Researcher: The target is a bacterial carboxymuconolactone decarboxylase-like domain-containing protein: MREVPERFLIFCERHPGLAAAYENLAAECRKAGPLGAKDQALAQLGVAVGAQVEGAVRSQARKALDTGLTPDEIRHAIMLSLTTIGFPRMMLALTWAEDLLVEN

The starting nanobody, numbered sequentially along the chain, is: QVQLQESGGGVVGPGGSLRLACAFSGRTEDLAISAWFRQTPGEERDFVAAILWSDGRTSYGDFVEGRFTITRDNAKNTVNLQMNFLKPEDTADYYCAALDDDDYFSFFDYWGQGTQVTVSS

In silico complex, binder last:
Amino acid sequence: MREVPERFLIFCERHPGLAAAYENLAAECRKAGPLGAKDQALAQLGVAVGAQVEGAVRSQARKALDTGLTPDEIRHAIMLSLTTIGFPRMMLALTWAEDLLVEN
Amino acid sequence: QVQLQESGGGVVGPGGSLRLACAFSGRTEDLAISAWFRQTPGEERDFVAAILWSDGRTSYGDFVEGRFTITRDNAKNTVNLQMNFLKPEDTADYYCAALDDDDYFSFFDYWGQGTQVTVSS
Repeated sequence: MREVPERFLIFCERHPGLAAAYENLAAECRKAGPLGAKDQALAQLGVAVGAQVEGAVRSQARKALDTGLTPDEIRHAIMLSLTTIGFPRMMLALTWAEDLLVEN
Repeated sequence: QVQLQESGGGVVGPGGSLRLACAFSGRTEDLAISAWFRQTPGEERDFVAAILWSDGRTSYGDFVEGRFTITRDNAKNTVNLQMNFLKPEDTADYYCAALDDDDYFSFFDYWGQGTQVTVSS
């Protein structure tokens, strides 16, 4: 998906006000309540899994690891989606995250 | 983990120049975009500049007006912001940020701690 980062850069250049406003909105979301970094990462991972966007699932899994969550905790969070999105979609999300969860 | 560390902030007179640096460490091979934002006390963050890691293409916020240049130094694993013709309104905390190649849902999720730039009138 080489075009997505390039389109993002073009968006920031053409609409710097929207880029700044979106970042400010994201920052306010992170501050809006009492959840710590690990809890926020698990919540965002769940949203990414539900949205079924490969890049979002992979990025949120990386961010979850960065908070100190273990691979098994991250797998568990993805598996909790089973009863909402169904087995094929839950398995697809696990597949997207799997190479990130192998420790090297 | 990706870690970002800013440096180069300071105090300068109007019309002066400063060069900010952002040093990257850790898992950097998945990064696609680096950026600078700034925040004036009591205000929201402003977009300053961004650079695409793959080919070095850049973008700038409107207020930059050609005065700033963002560059990437692959050998030093840094992203730099050359700021020329500084004005008092450029006084702010400047933050380095980065975005993963896969991630367009989570805007910038990797941030430095910031470096202060003060332009005395």

Modeller: All structures and binding effects here are model predictions, with no experiment behind them.

Researcher: The first design swaps D100N, D103Q and F105L in CDR3. Both aspartates hydrogen-bond to target S59, and they pair with target R62 and K63, respectively. F105 touches target Y22 and V53. What happens?

Modeller: The set is predicted to be tolerated, and the starting sequence remains the template. N100 rests against target R62, Q103 moves to target V4, and L105 has no lasting partner. Those salt bridges appear dispensable here.

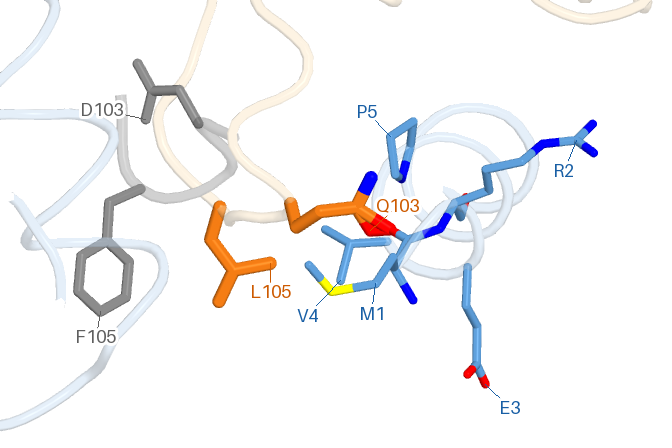
D103Q and F105L near target residues M1 to P5, with the old binder overlaid on the new pose, old side chains gray, new ones orange and target residues blue. The close-ups each come from a single predicted structure, whose polar contacts are dashed; the text counts only contacts that most of the models share.

Researcher: What about D30Y in CDR1, with D102E and F107P? D30 pairs with target R62, D102 with target R58 and R62, and F107 lies against target F8, A19, Y22 and E23.

Modeller: The modelled interaction gets stronger, making this the template. Y30 leans on target R62, E102 keeps both salt bridges, and P107 touches target Y22. Binder F108 gains a backbone hydrogen bond to target E23. Glutamate's reach or proline's rigidity may help, but the swaps share the credit.

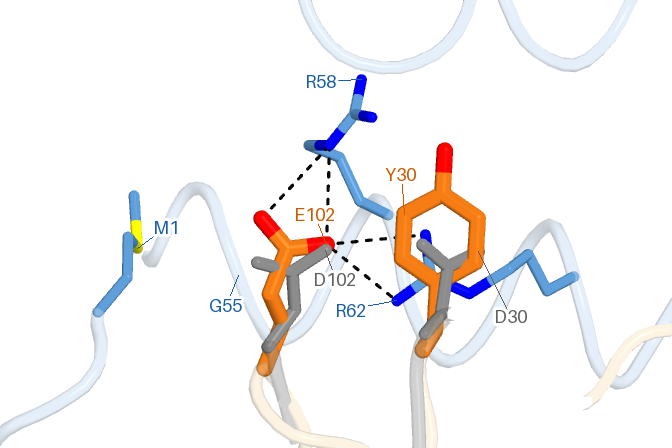
D102E and D30Y with target G55, R58 and R62.

Researcher: Next are A32G in CDR1 and R57K in CDR2. A32 touches target P5, and R57 touches target L9.

Modeller: The pair is predicted to be advantageous and is carried forward. G32 has no regular contact, while K57 forms a salt bridge with target E6. That charge match is a plausible reason, though glycine's flexibility could also contribute.

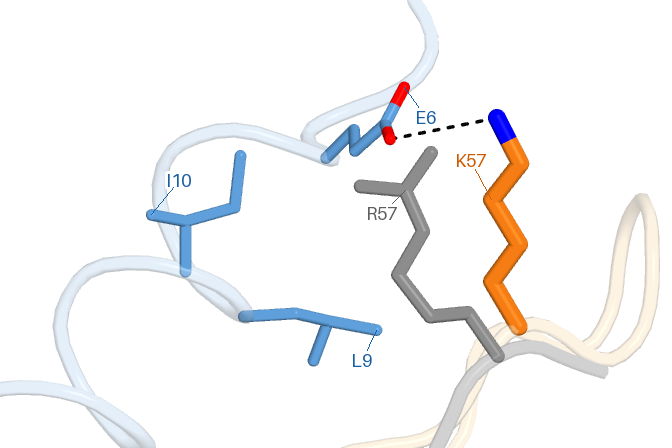
R57K with target E6, L9 and I10.

Researcher: And E102A, P107A and F108V? E102 pairs with target R58 and R62, P107 touches target Y22 and A26, and F108 sits against target F8 and E23.

Modeller: They are strongly disfavored by the calculation. A102 touches only target G55, A107 loses target A26, and V108 no longer reaches target F8. Lost charge pairing and thinner packing probably add up.

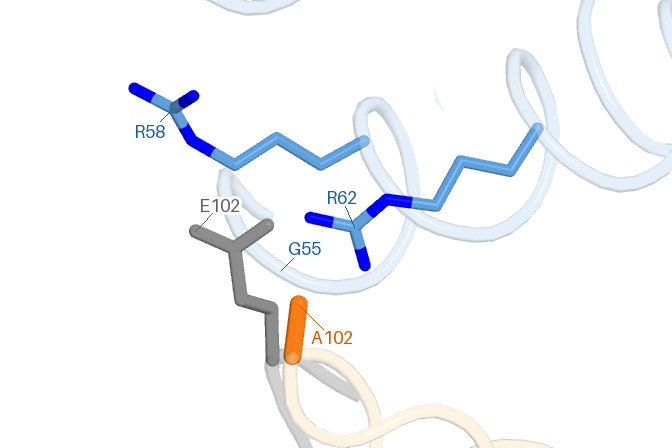
E102A with target G55, R58 and R62.

Researcher: What does D109W do alone? This CDR3 aspartate forms a salt bridge with target K63.

Modeller: It is predicted to destabilize the complex greatly. W109 leaves the lysine for target F8 and E23, which binder F108 already covers in the template. The large ring may force an awkward rearrangement.

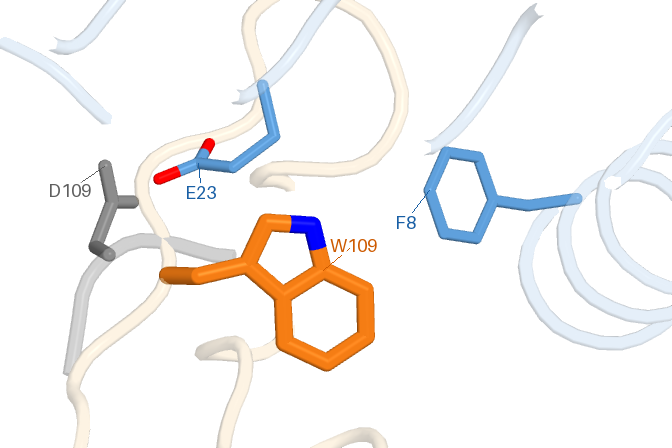
D109W with target F8 and E23, the old binder overlaid on the new pose.

Researcher: Consider R27L with E102H. R27, in CDR1, grazes target L65 and D66, while E102 bridges the two target arginines.

Modeller: The modelled interaction gets much weaker. L27 finds no consistent partner. H102 hydrogen-bonds to target R62, but the salt bridges are gone. As with alanine, this suggests that position 102 needs an acid, although neither swap comes alone.

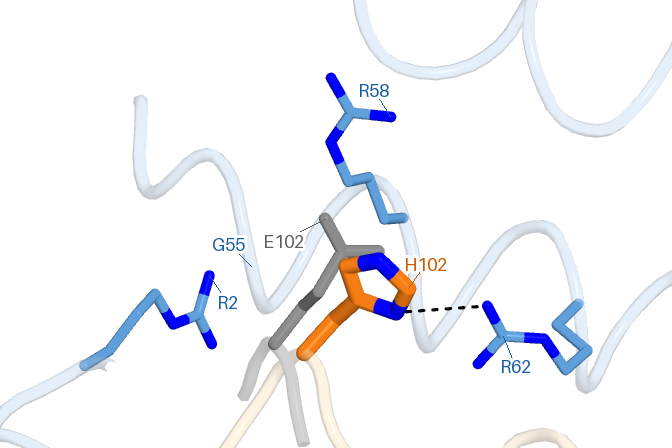
E102H with target R2, G55, R58 and R62.

Researcher: How about I33H, T58F and Y104F, one in each CDR? I33 and Y104 both contact target P5 and F8, and T58 brushes target L9 and E13.

Modeller: Together they are predicted to be tolerated, leaving the template unchanged. H33 keeps target F8, F104 lies on target V4 and P5, and F58 only skims target L9. The nonpolar patch stays covered, which may be enough.

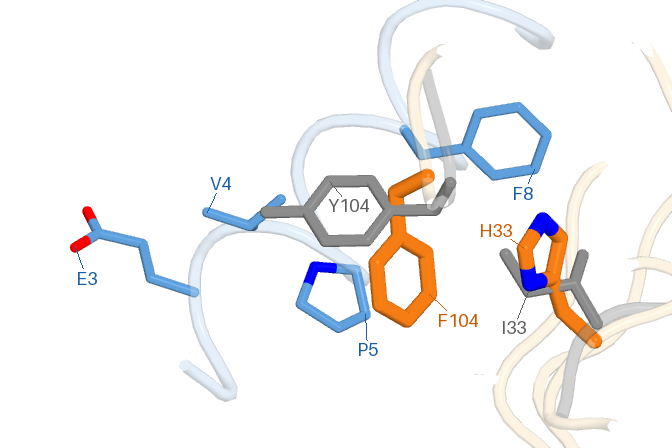
Y104F and I33H with target E3, V4, P5 and F8.

Researcher: Now D100L and D103I. D100 touches target S59 and pairs with target R62. D103 nestles against target G55, A56 and S59.

Modeller: This design is predicted to be severely damaging. L100 scarcely reaches the arginine, and I103 has no stable contact. Since asparagine and glutamine are accepted in the first design, lost polarity or branched shape seems a likelier cause than lost charge alone.

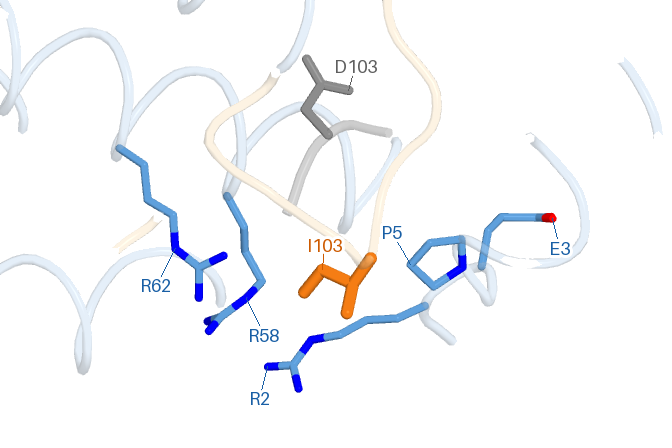
D103I with target R2, E3, P5, R58 and R62, the old binder overlaid on the new pose.

Researcher: F108Y adds a hydroxyl to the ring lying against target F8 and E23. How does it fare?

Modeller: It is disfavored by the calculation. Y108 keeps that packing and the backbone hydrogen bond to target E23, so its contacts don't explain the loss. Perhaps the hydroxyl is costly to bury without a partner.

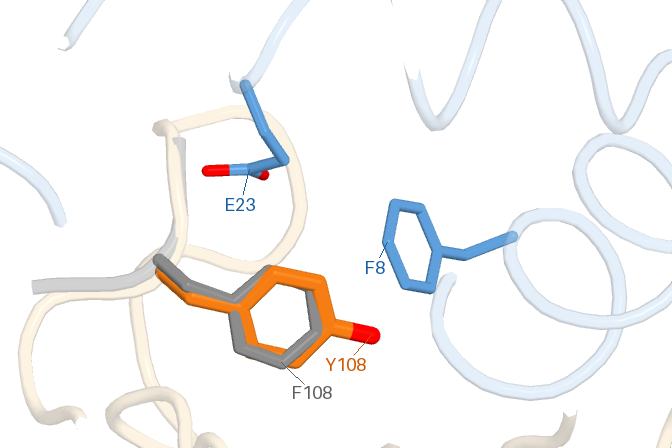
F108Y with target F8 and E23.

Researcher: What of Y30F and D109S? Y30 rests on target R62, and D109 pairs with target K63.

Modeller: The modelled interaction is about unchanged, so the template stands. F30 still rests on the arginine, and S109 touches the lysine without a salt bridge. That points to bulk, more than lost charge, as tryptophan's problem at 109.

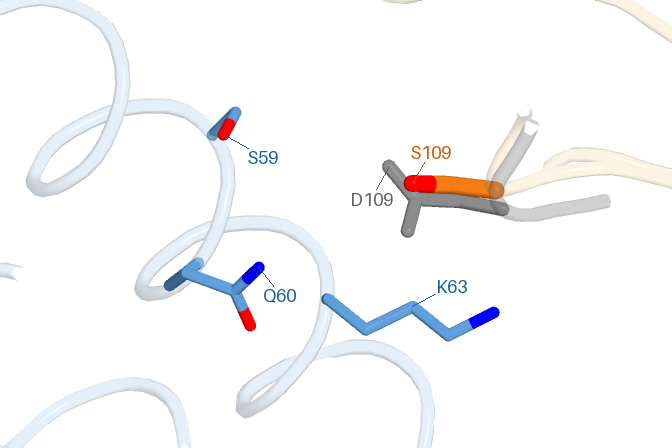
D109S with target S59, Q60 and K63.

Researcher: Next, A50Y in CDR2 and S106R in CDR3. A50 has only a glancing contact with target L9, as does S106 with target Y22.

Modeller: The pair is predicted to destabilize the complex substantially. Y50 reaches target L9 and C12, while framework F47 loses target C12. R106 puts a positive charge near target K63. Crowding, repulsion or both could be responsible.

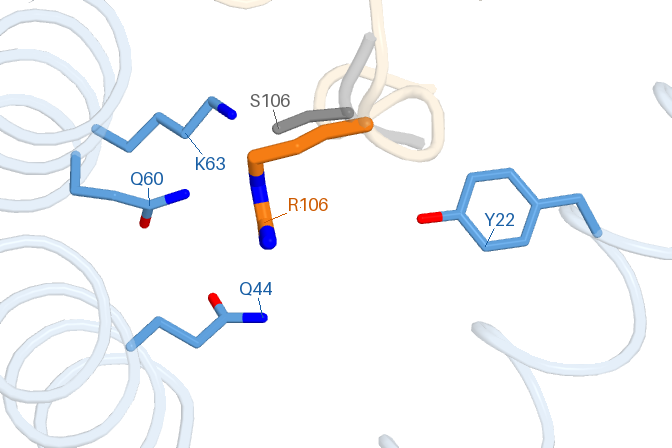
S106R with target Y22, Q44, Q60 and K63.

Researcher: And D100Y by itself, replacing the aspartate that contacts target S59 and R62?

Modeller: It is predicted to be damaging. Y100 lies along target R62 and hydrogen-bonds to target D66, but gives up target S59 and the salt bridge. Taken with asparagine and leucine, this suggests a preference for small polar side chains.

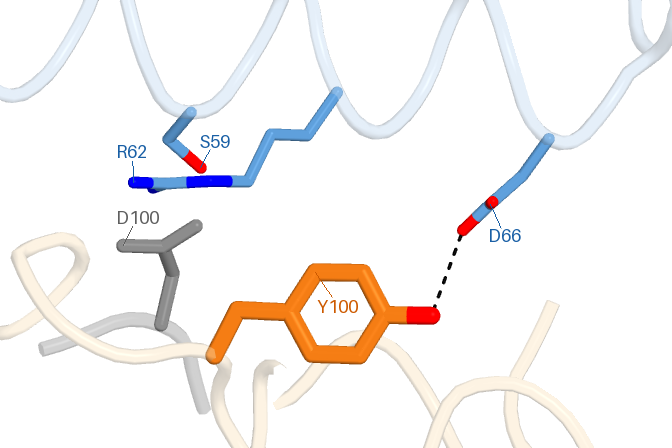
D100Y with target S59, R62 and D66.

Researcher: What about F105Y? The backbone of F105 hydrogen-bonds to target Y22.

Modeller: It is favored by the calculation and joins the template. Y105 keeps that bond and gains no clear contact, so the reason is uncertain. The hydroxyl may simply suit a partly exposed position.

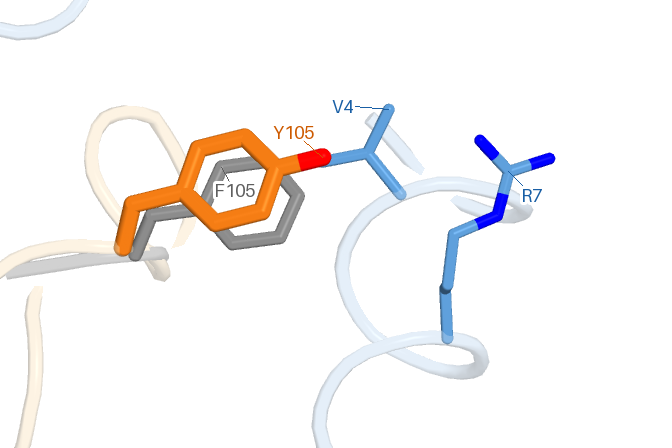
F105Y with target V4 and R7.

Researcher: In CDR2, binder S59 touches target L9 and hydrogen-bonds to its backbone. What does S59H do?

Modeller: The modelled interaction becomes far weaker. H59 trades that bond for hydrogen bonds to target E6 and E13, while binder Y104 and F108 lose target F8 and binder F47 loses target P16. The larger side chain seems to lever the nanobody out of its close fit.

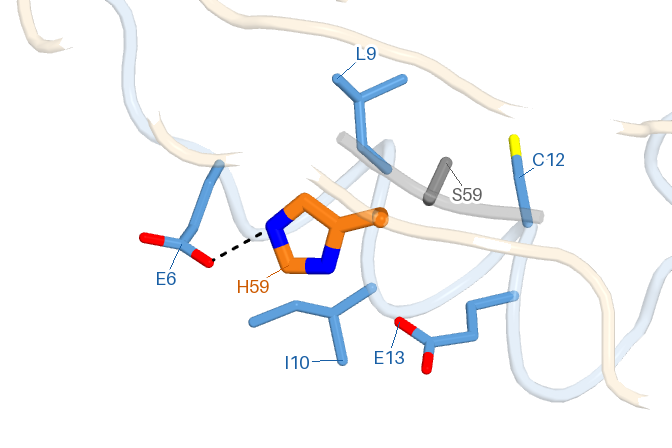
S59H with target E6, L9, I10, C12 and E13.

Researcher: D103K reverses the charge beside target G55, A56 and S59. What is the result?

Modeller: It is predicted to be highly damaging. K103 keeps only target S59 and comes close to target K63. Repulsion is a likely cause, consistent with neutral glutamine being accepted earlier.

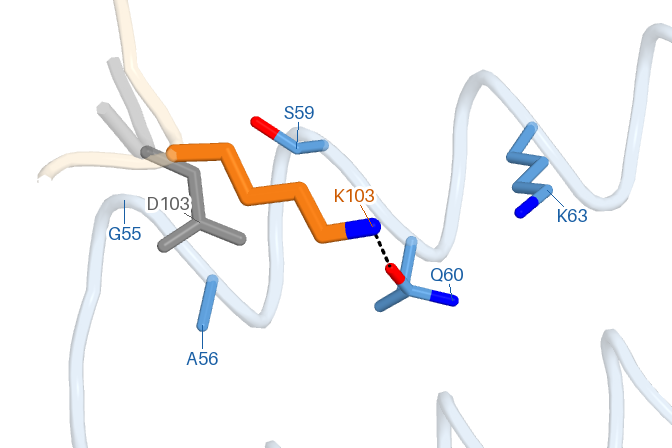
D103K with target G55, A56, S59, Q60 and K63.

Researcher: Then K57Y, S106M and D109Y. K57 pairs with target E6, S106 grazes target Y22, and D109 pairs with target K63.

Modeller: The calculation heavily disfavors them. Y57 spreads over target E6, L9 and I10, M106 still only grazes target Y22, and Y109 touches target K63. Both salt bridges vanish. Bulk at 109 is again a suspect, but the effects can't be separated.

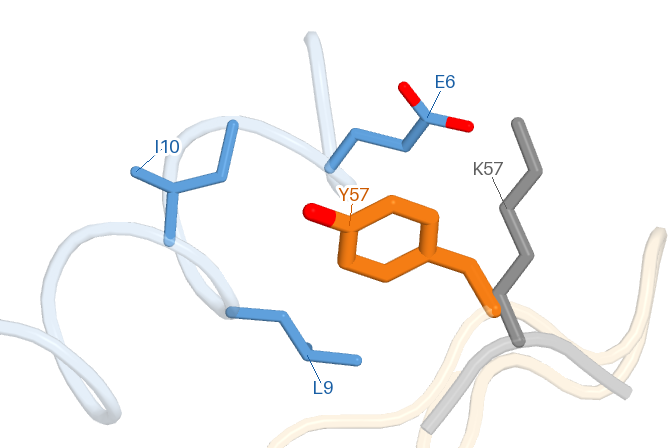
K57Y with target E6, L9 and I10.

Researcher: Which design is best overall?

Modeller: The template carrying D30Y, A32G, R57K, D102E, F105Y and F107P. It is predicted to bind far better than the start, with a confidently modelled interface: QVQLQESGGGVVGPGGSLRLACAFSGRTEYLGISAWFRQTPGEERDFVAAILWSDGKTSYGDFVEGRFTITRDNAKNTVNLQMNFLKPEDTADYYCAALDDEDYYSPFDYWGQGTQVTVSS

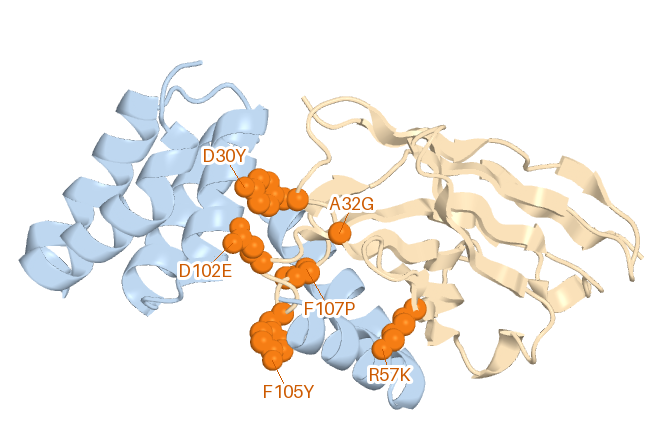
The whole final complex, with the target pale blue, the binder pale orange and side chains that differ from the start as orange spheres.

Researcher: What does this target want from a binder?

Modeller: The predictions favor an acid at binder position 102 facing target R58 and R62, with small polar residues, best supported as aspartates, at 100 and 103. Across the site, they favor lysine at 57 opposite target E6, and serine at 59 against target L9.

Binder I33, L99, Y104 and F108 cover target F8, with phenylalanine preferred to tyrosine at 108. Tyrosine at 105 and proline at 107 sit by target Y22, while framework F37, E44, R45 and W111 meet target E23 and N24. Either tyrosine or phenylalanine serves at 30.

The calculation argues against positive charge near target K63, loss of the acid at 102, and bulky replacements at binder 59, 100 and 109, and possibly 50 and 106. New contacts do not appear to pay when they disturb the existing fit.